Design review of a minibinder against a Succinimonas amylolytica repeat protein

The starting design is an 87-residue helical minibinder that lays its second and fourth helices against a tetratricopeptide repeat protein from Succinimonas amylolytica. All structures and effects reported here come from computational prediction, not from measurement.

Target sequence: MYDESGCFNLGHLYINGHGVRQDYQQAGTYFEKACNLSNGSVCIFIGNLYADGQGVKQDYHQAKTYYEKACNLNYGLGCRYLGNLYENGEGVRQNYQTAKEYYGKACDLGHQGGCDIYRELKQKGY

Starting design: MSIKEKLLERIAKAPIDEENYYLLLIIAYKIERFEKKGNEKLAKEILAAINKILDKYGEEAGKNPEKQKEMKEKLDEILDKIRKIKQ

Folding the sequences together gives this model.
């Protein structure tokens, strides 16, 4: 069983095809394992791959899942990106109140960008 | 060598903390997306901005938590600008 760094490194090898044949499904398997081993930064990285359709089919529902994992692991940037999905209605129904709540959580976790957006939405009456 | 590969090579050598490493990886893959869509100019501009950040913080962030936080804030700013481009 590989630890989180080993799982991430294997996923990265498969997504780039370095030393192995490029295999996006296998990359995704190892990235998911690394994220599940409580590395919120890897969860955010995977979420961005799905949000952009980079090496995988674009899928905002999957991006949301990975951002939720990161936010629940207290990675403020994960909460920030989750708020972005609700603000823009990407993979979810647009909801500024829910977005504000996630930006507030990002702020509470030390992410200054979350604080700034939270304040802006509050001033707009959300 | 692609613009993404130039960045990946540099971050492999940089003595930076784990969180900033993953932020740089995210940016590298966004650069690749711009390259593949034919927006080489934007990809080069992002790389230049990243190189300035690495020039300023790349050795200190591995050793100094305050510099780690400053670097993270700069990288977050670049990611926010990329998000607003709607490409």
């Amino acid at each position: 069983m590989y630890d989180e760094s080993g799982c991430f490194n294997l996923g990265h090898l498969y997504i780039n095809g370095h030393g192995v044949r490029q295999d996006y499904q296998q990359a995704g398997t190892y990235f998911e394992k690394a994220c599940n081993l409580s590395n919120g930064s890897v969860c955010i990285f995977i979420g961005n791959l799905y949000a952009d359709g980079q090496g995988v089919k674009q899928d905002y529902h999957q991006a949301k899942t990975y951002y939720e994992k990161a936010c629940n692991l207290n990675y403020g940037l994960g909460c920030r990106y989750l708020g972005n999905l609700y603000e823009n209605g990407e993979g979810v129904r647009q909801n500024y109140q829910t977005a504000k709540e996630y930006y507030g959580k990002a702020c509470d976790l030390g992410h200054q960008g979350g604080c700034d957006i939270y304040r802006e939405l509050k001033q707009k009456g959300y | 060598m692609s613009i993404k590969e130039k960045l990946l090579e540099r971050i492999a050598k940089a003595p930076i903390d784990e969180e900033n490493y993953y932020l740089l990886l995210i940016i590298a893959y966004k650069i690749e997306r711009f390259e593949k869509k034919g927006n080489e100019k934007l990809a080069k501009e992002i790389l230049a901005a990243i190189n300035k950040i690495l020039d300023k913080y790349g050795e200190e962030a591995g050793k100094n938590p305050e510099k780690q936080k400053e670097m993270k804030e700069k990288l977050d700013e670049i990611l926010d600008k990329i998000r607003k481009i709607k490409q």

On the binder's second helix, Y22, L25, I26 and Y29 cover a patch around the target's F8, V42, F45 and L49, while K30 and R33 form salt bridges with target D52. On the fourth helix, D76 hydrogen-bonds to target H111 and D80 pairs with target R80. Each round edits the parent sequence, meaning the best design so far.

Round 1 makes R83W on the fourth helix, where the arginine rests against target N84, close to the like charge of target R80. The edit appears to have no real effect on predicted binding. The tryptophan contacts both residues and hydrogen-bonds to N84, but a few second-helix contacts lapse, perhaps offsetting any gain.

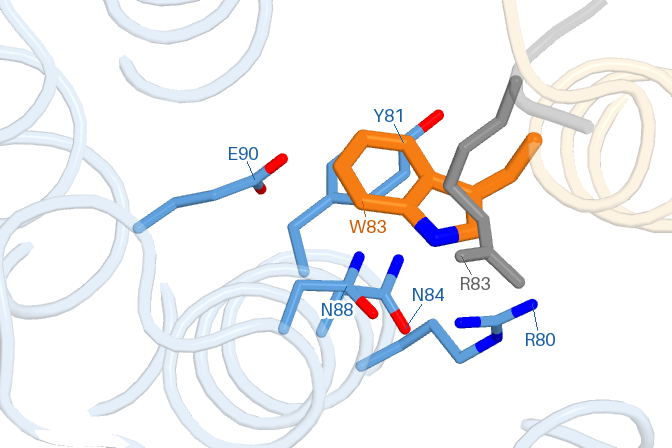
R83W near target R80, Y81 and N84, with the old side chain gray, the new one orange and target residues blue. These views use one predicted model apiece and draw its polar contacts as dashes; the description keeps to bonds found in a majority of the models.

Round 2 makes I26V, shortening a second-helix side chain that lies against target F45 and N48. Judged against the parent sequence, the variant's predicted hold is looser. Valine keeps only F45, and binder Y29 loses a backbone hydrogen bond to target Q54. Round 1 sheds these same contacts without penalty, so they do not fully explain the drop.

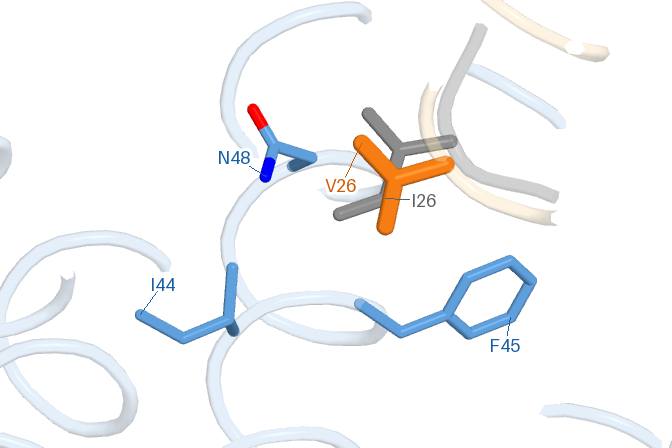
I26V beside target I44, F45 and N48.

Round 3 makes R83L, again replacing the arginine beside target R80 and N84. Carrying it, the binder is expected to attach more firmly, and R83L enters the parent sequence. Leucine nestles among target R80, Y81 and N84, and binder D80 gains a hydrogen bond to target H111. A compact hydrophobic group probably fits here while removing the charge repulsion.

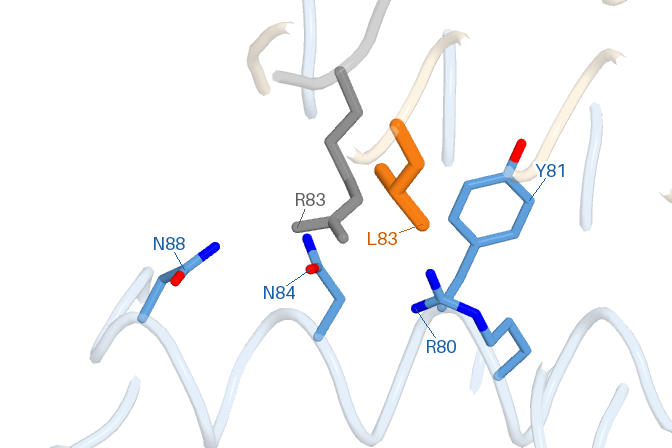
R83L among target R80, Y81 and N84.

Round 4 combines Y29L, D76L, D80Y and L83W. Binder Y29 spans target H12, F45, L49 and Q54, the aspartates engage target H111, with D80 also holding R80, and L83 sits by target Y81. With these edits, the binder is predicted to bind far worse. No reliable placement emerges, plausibly because both helices lose polar anchors at once.

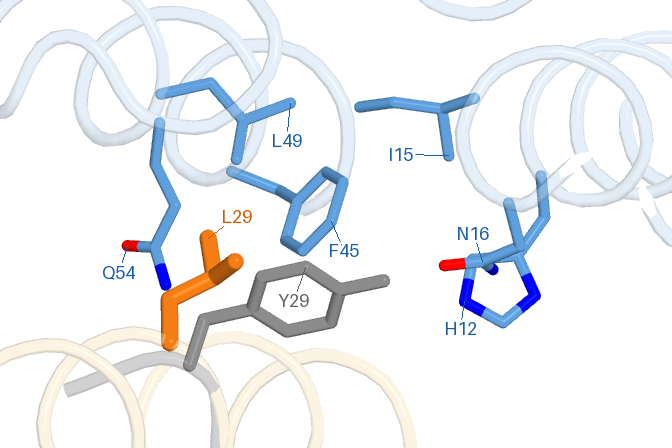
Y29L overlaid on the earlier design's pose, near target H12, F45, L49 and Q54.

Round 5 makes I53V on the third helix, which has no lasting target contact at this position. The edit appears to leave predicted binding about the same. Valine is equally remote from the interface, and the parent sequence keeps isoleucine.

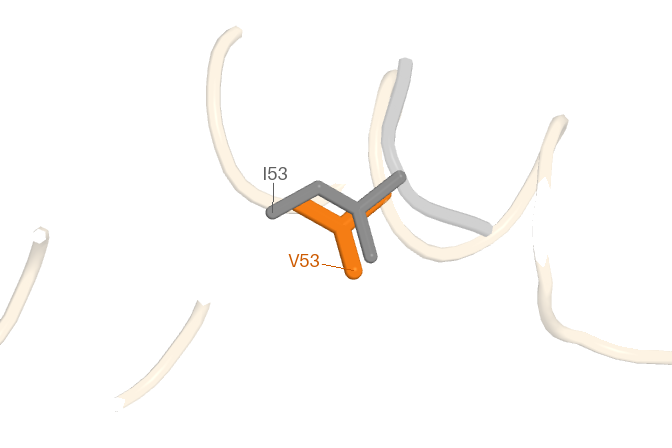
I53V, with no target residue close enough to draw.

Round 6 brings E18D, E19K, Y22L and L25N to the second helix. Binder E18 hydrogen-bonds to target N39, E19 grazes target S41 and Y75, Y22 covers target F8, S41 and V42, and L25 meets target F8 and F45. The variant's computed hold is far looser. L22 keeps the tyrosine's partners, but D18 and K19 contribute little, and N25 turns to target H12, which binder Y29 stops hydrogen-bonding to. Losing hydrophobic cover on target F45 may be part of the cost.

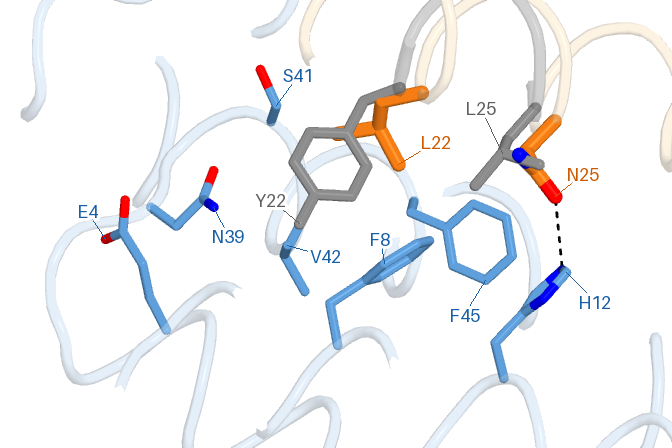
Y22L and L25N near target F8, H12, V42 and F45.

Round 7 makes L83F, enlarging the side chain lodged among target R80, Y81 and N84. Carrying it, the binder is expected to attach less firmly. The ring reaches R80 and Y81 but loses N84. Together with the tryptophan result, this suggests that aromatic bulk fits less well than leucine.

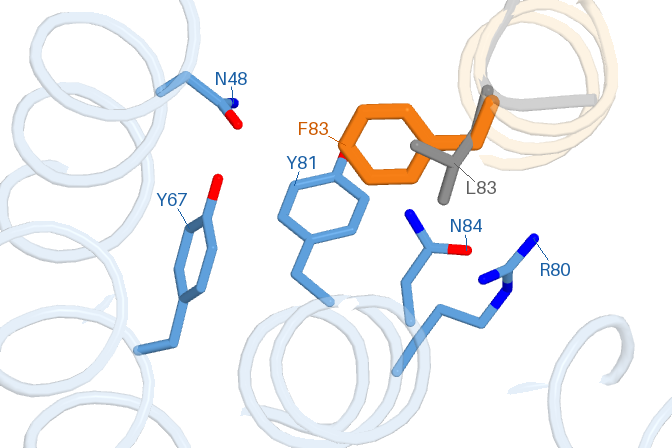
L83F near target R80, Y81 and N84.

Round 8 combines E19D, Y29Q, K30V and L83F. The old residues respectively brush target Y75, span target F45 and L49, pair with target D52, and adjoin target Y81. If these edits are made, the binder is predicted to bind worse. Q29 hydrogen-bonds to target N48 and the F45 backbone but leaves L49, and V30 cannot form a salt bridge. Either could matter, though L83F is already unfavorable alone.

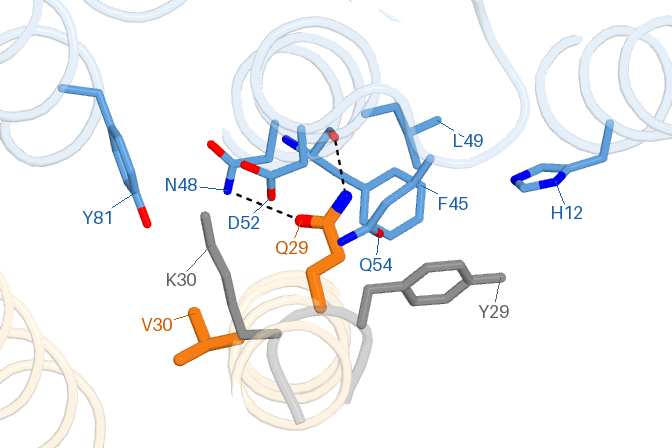
Y29Q and K30V near target F45, N48, L49 and D52.

Round 9 makes E19I, L25F, R33Q and D80N. Binder E19 skims target S41 and Y75, L25 touches target F8 and F45, and R33 and D80 pair with target D52 and R80 respectively. The set appears to impair predicted binding severely. The model cannot place the binder with confidence, and removing charged partners from both helices is a plausible cause.

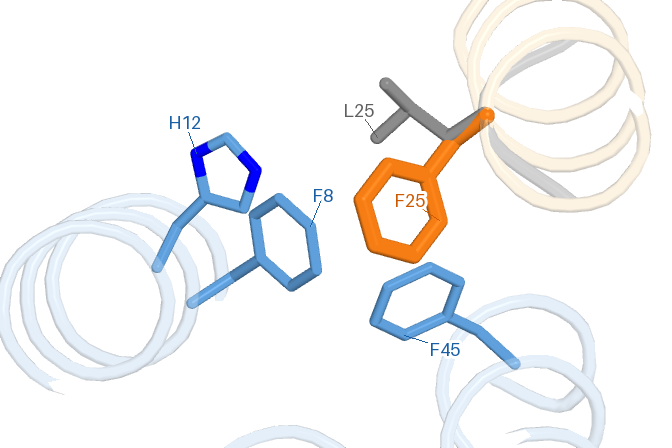
L25F overlaid on the earlier design's pose, near target F8, H12 and F45.

Round 10 makes K30R at a lysine that forms a salt bridge with target D52. Against the parent sequence, the predicted hold is looser. Arginine keeps the bridge and adds a hydrogen bond to target N48, so the contacts do not explain the loss.

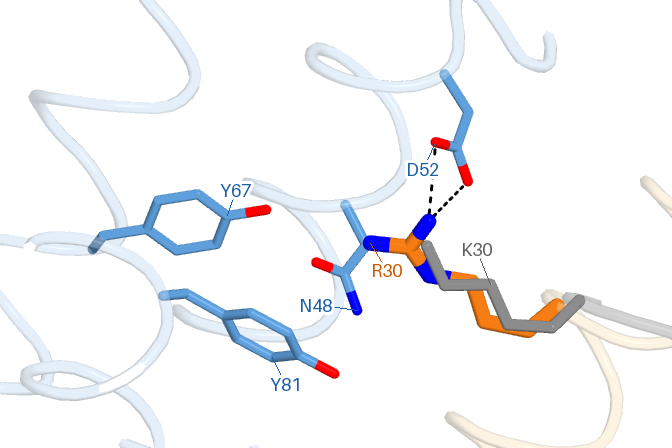
K30R beside target N48 and D52.

Round 11 combines D17P, N20L, Y21L and R33K. Of the old residues, only R33 steadily touches the target, at D52. Carrying these edits, the binder is expected to attach about as firmly, and they are not kept. K33 preserves the salt bridge, while the binder shifts, L21 meets target F8 and H12, and Y29 loses its hydrogen bond to H12. Lysine may suffice at 33, although gains and losses could be cancelling.

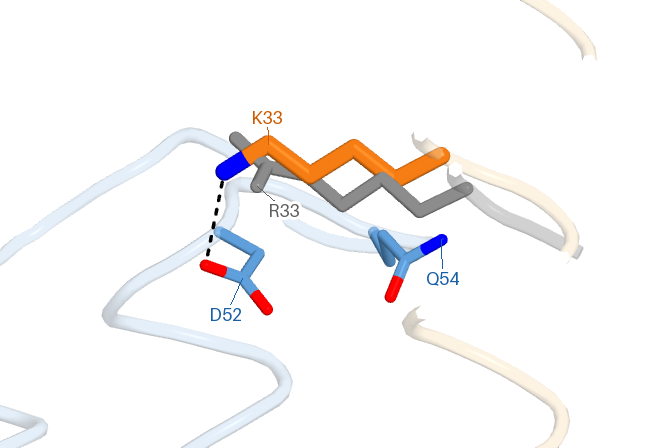
R33K near target D52 and Q54.

Round 12 makes D80N alone, at the aspartate that pairs with target R80 and hydrogen-bonds to target H111. If it is made, the binder is predicted to bind far worse. Asparagine still hydrogen-bonds to R80, but the salt bridge and H111 bond disappear, and binder D76 no longer rests on H111. Since the two side chains are similar in size, the negative charge is probably what matters.

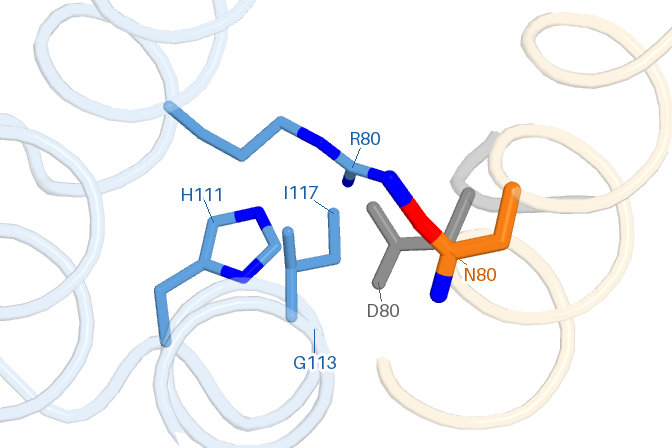
D80N near target R80 and H111.

Round 13 makes D80P at the same partner of target R80 and H111. This appears to impair predicted binding greatly, leaving no dependable binding geometry. Proline also lacks the charge and may additionally distort the fourth helix.

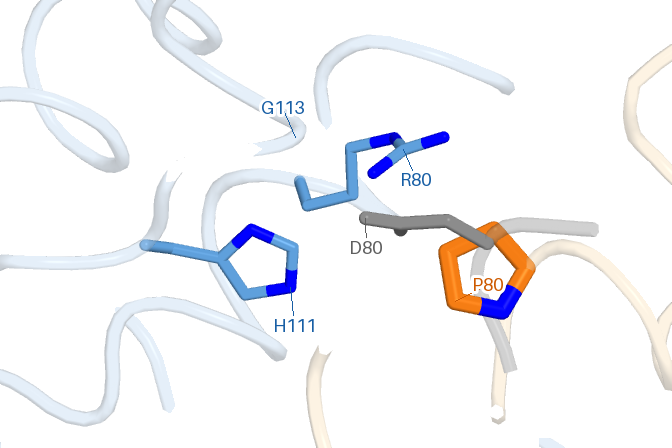
D80P near target R80, H111 and G113.

Round 14 combines Y29S, R33E, L79V and L83Q. Binder Y29 covers target F45 and L49, R33 pairs with target D52, L79 grazes target L77 and Y81, and L83 lies against Y81 and its neighbors. The variant's computed hold is far looser, and its position is uncertain. Likely contributors are reduced hydrophobic surface and an acid introduced where target D52 had a positive partner.

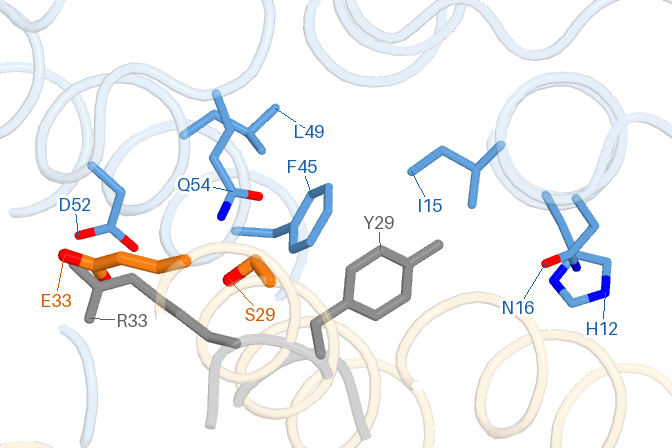
Y29S and R33E near target F45, L49, D52 and Q54.

Round 15 makes I16L, Y21R, I26T and K84E. Binder I16 and Y21 have no persistent target contact, I26 now lies on target I44 and F45, and K84 just reaches target I117. Carrying the set, the binder is expected to attach more firmly, and all four edits join the parent sequence. T26 meets target N48, E84 lightly touches target R80, and binder E19 and K72 settle against target Y75, with E19 hydrogen-bonding to it. L16 and R21 stay clear of the target. The Y75 contacts and a more favorable charge near R80 may help, but no edit can be credited individually.

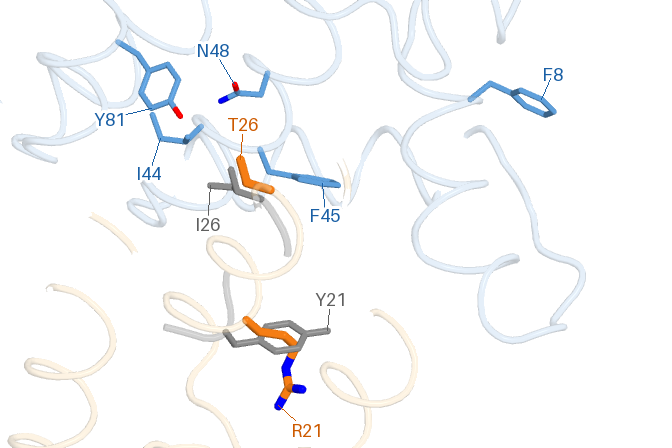
I26T and Y21R with target F8, I44, F45 and N48.

Round 16 combines A12I, E18N, Y29F and L83Y. Binder A12 is off the interface, E18 brushes target S41, Y29 covers target F45, L49 and Q54, and L83 contacts target R80, Y81 and N84. With these edits, the binder is predicted to bind far worse. F29 keeps the tyrosine's contacts, and I12 and N18 gain some near the target's N-terminus. However, Y83 leaves target R80 and Y81 to hydrogen-bond with N88, and binder E19 loses target Y75. These losses may outweigh the additions.

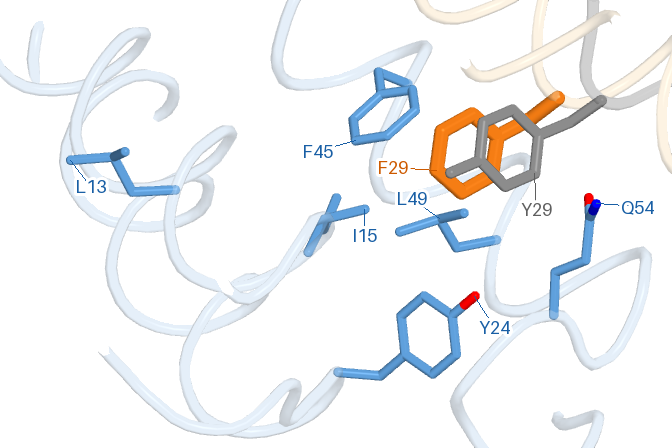
Y29F near target I15, F45, L49 and Q54.

Round 17 makes K30E, reversing the charge of a residue that hydrogen-bonds to target N48 and pairs with target D52. The edit appears to impair predicted binding. Glutamate keeps the N48 bond but faces D52 with a like charge, and binder E19 moves off target Y75. Repulsion is the likely cause, though the arginine result indicates that positive charge is not the only requirement.

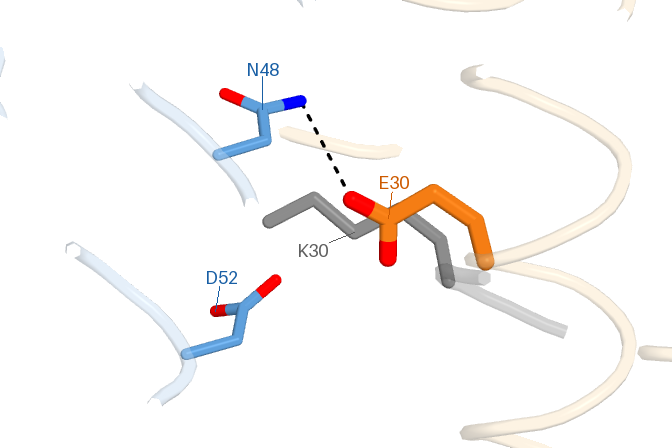
K30E beside target N48 and D52.

Round 18 makes E18D, L25F, Y29N and E84S. Binder E18 and E84 lightly touch target S41 and R80 respectively, L25 rests on target F45, and Y29 spans target F45, L49 and Q54. Relative to the parent sequence, the predicted hold is looser. F25 keeps F45 and S84 hydrogen-bonds to R80, but N29 retains only Q54. Binder E19 also loses target Y75, and D76 its hydrogen bond to target H111. Uncovering the hydrophobic patch may contribute.

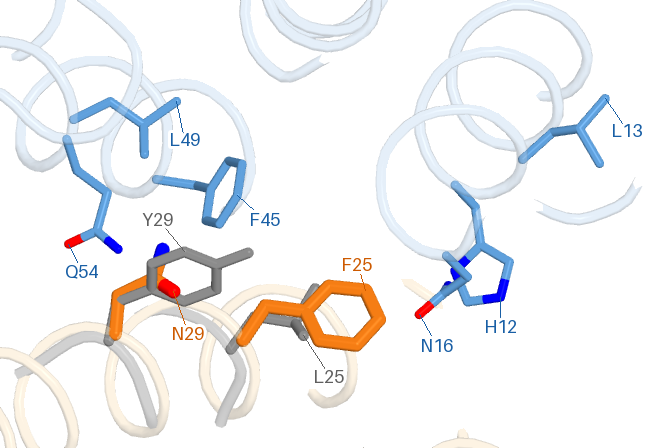
Y29N and L25F near target F45, L49 and Q54.

The best design is that of round 15, carrying I16L, Y21R, I26T, R83L and K84E. Its interface is modelled with confidence, and it is predicted to bind far better than the start.

Final design: MSIKEKLLERIAKAPLDEENRYLLLTIAYKIERFEKKGNEKLAKEILAAINKILDKYGEEAGKNPEKQKEMKEKLDEILDKILEIKQ

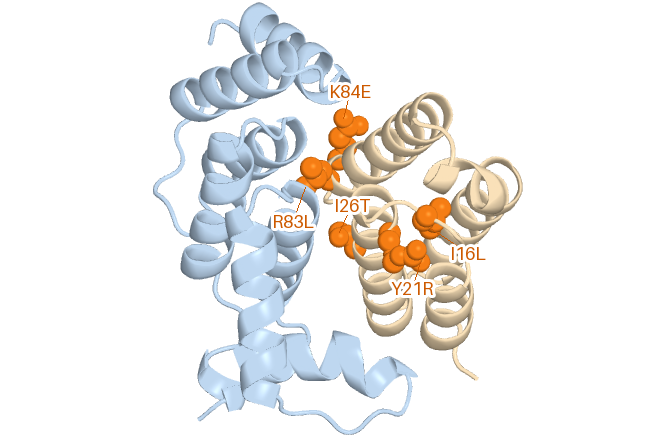
The final complex, with the target pale blue, the binder pale orange and side chains changed from the start as orange spheres.

For this target, the predictions favor two helices that combine hydrophobic packing with matched charges. On the fourth helix, they favor aspartate at binder position 80, facing target R80 and H111, and leucine at 83, against target R80, Y81 and N84. On the second, they favor lysine at 30 and a positive residue at 33 beside target D52.

Binder Y22, L25 and Y29 cover the patch around target F45, E19 and K72 meet target Y75, and D76 engages target H111. These look worth keeping, although none is tested alone. At binder position 26, the best design has threonine against target N48, while valine fares worse than isoleucine. The predictions argue against neutralizing binder D80, putting aromatic rings in place of L83, or giving position 30 arginine or glutamate, and more tentatively against smaller polar residues at 25 and 29.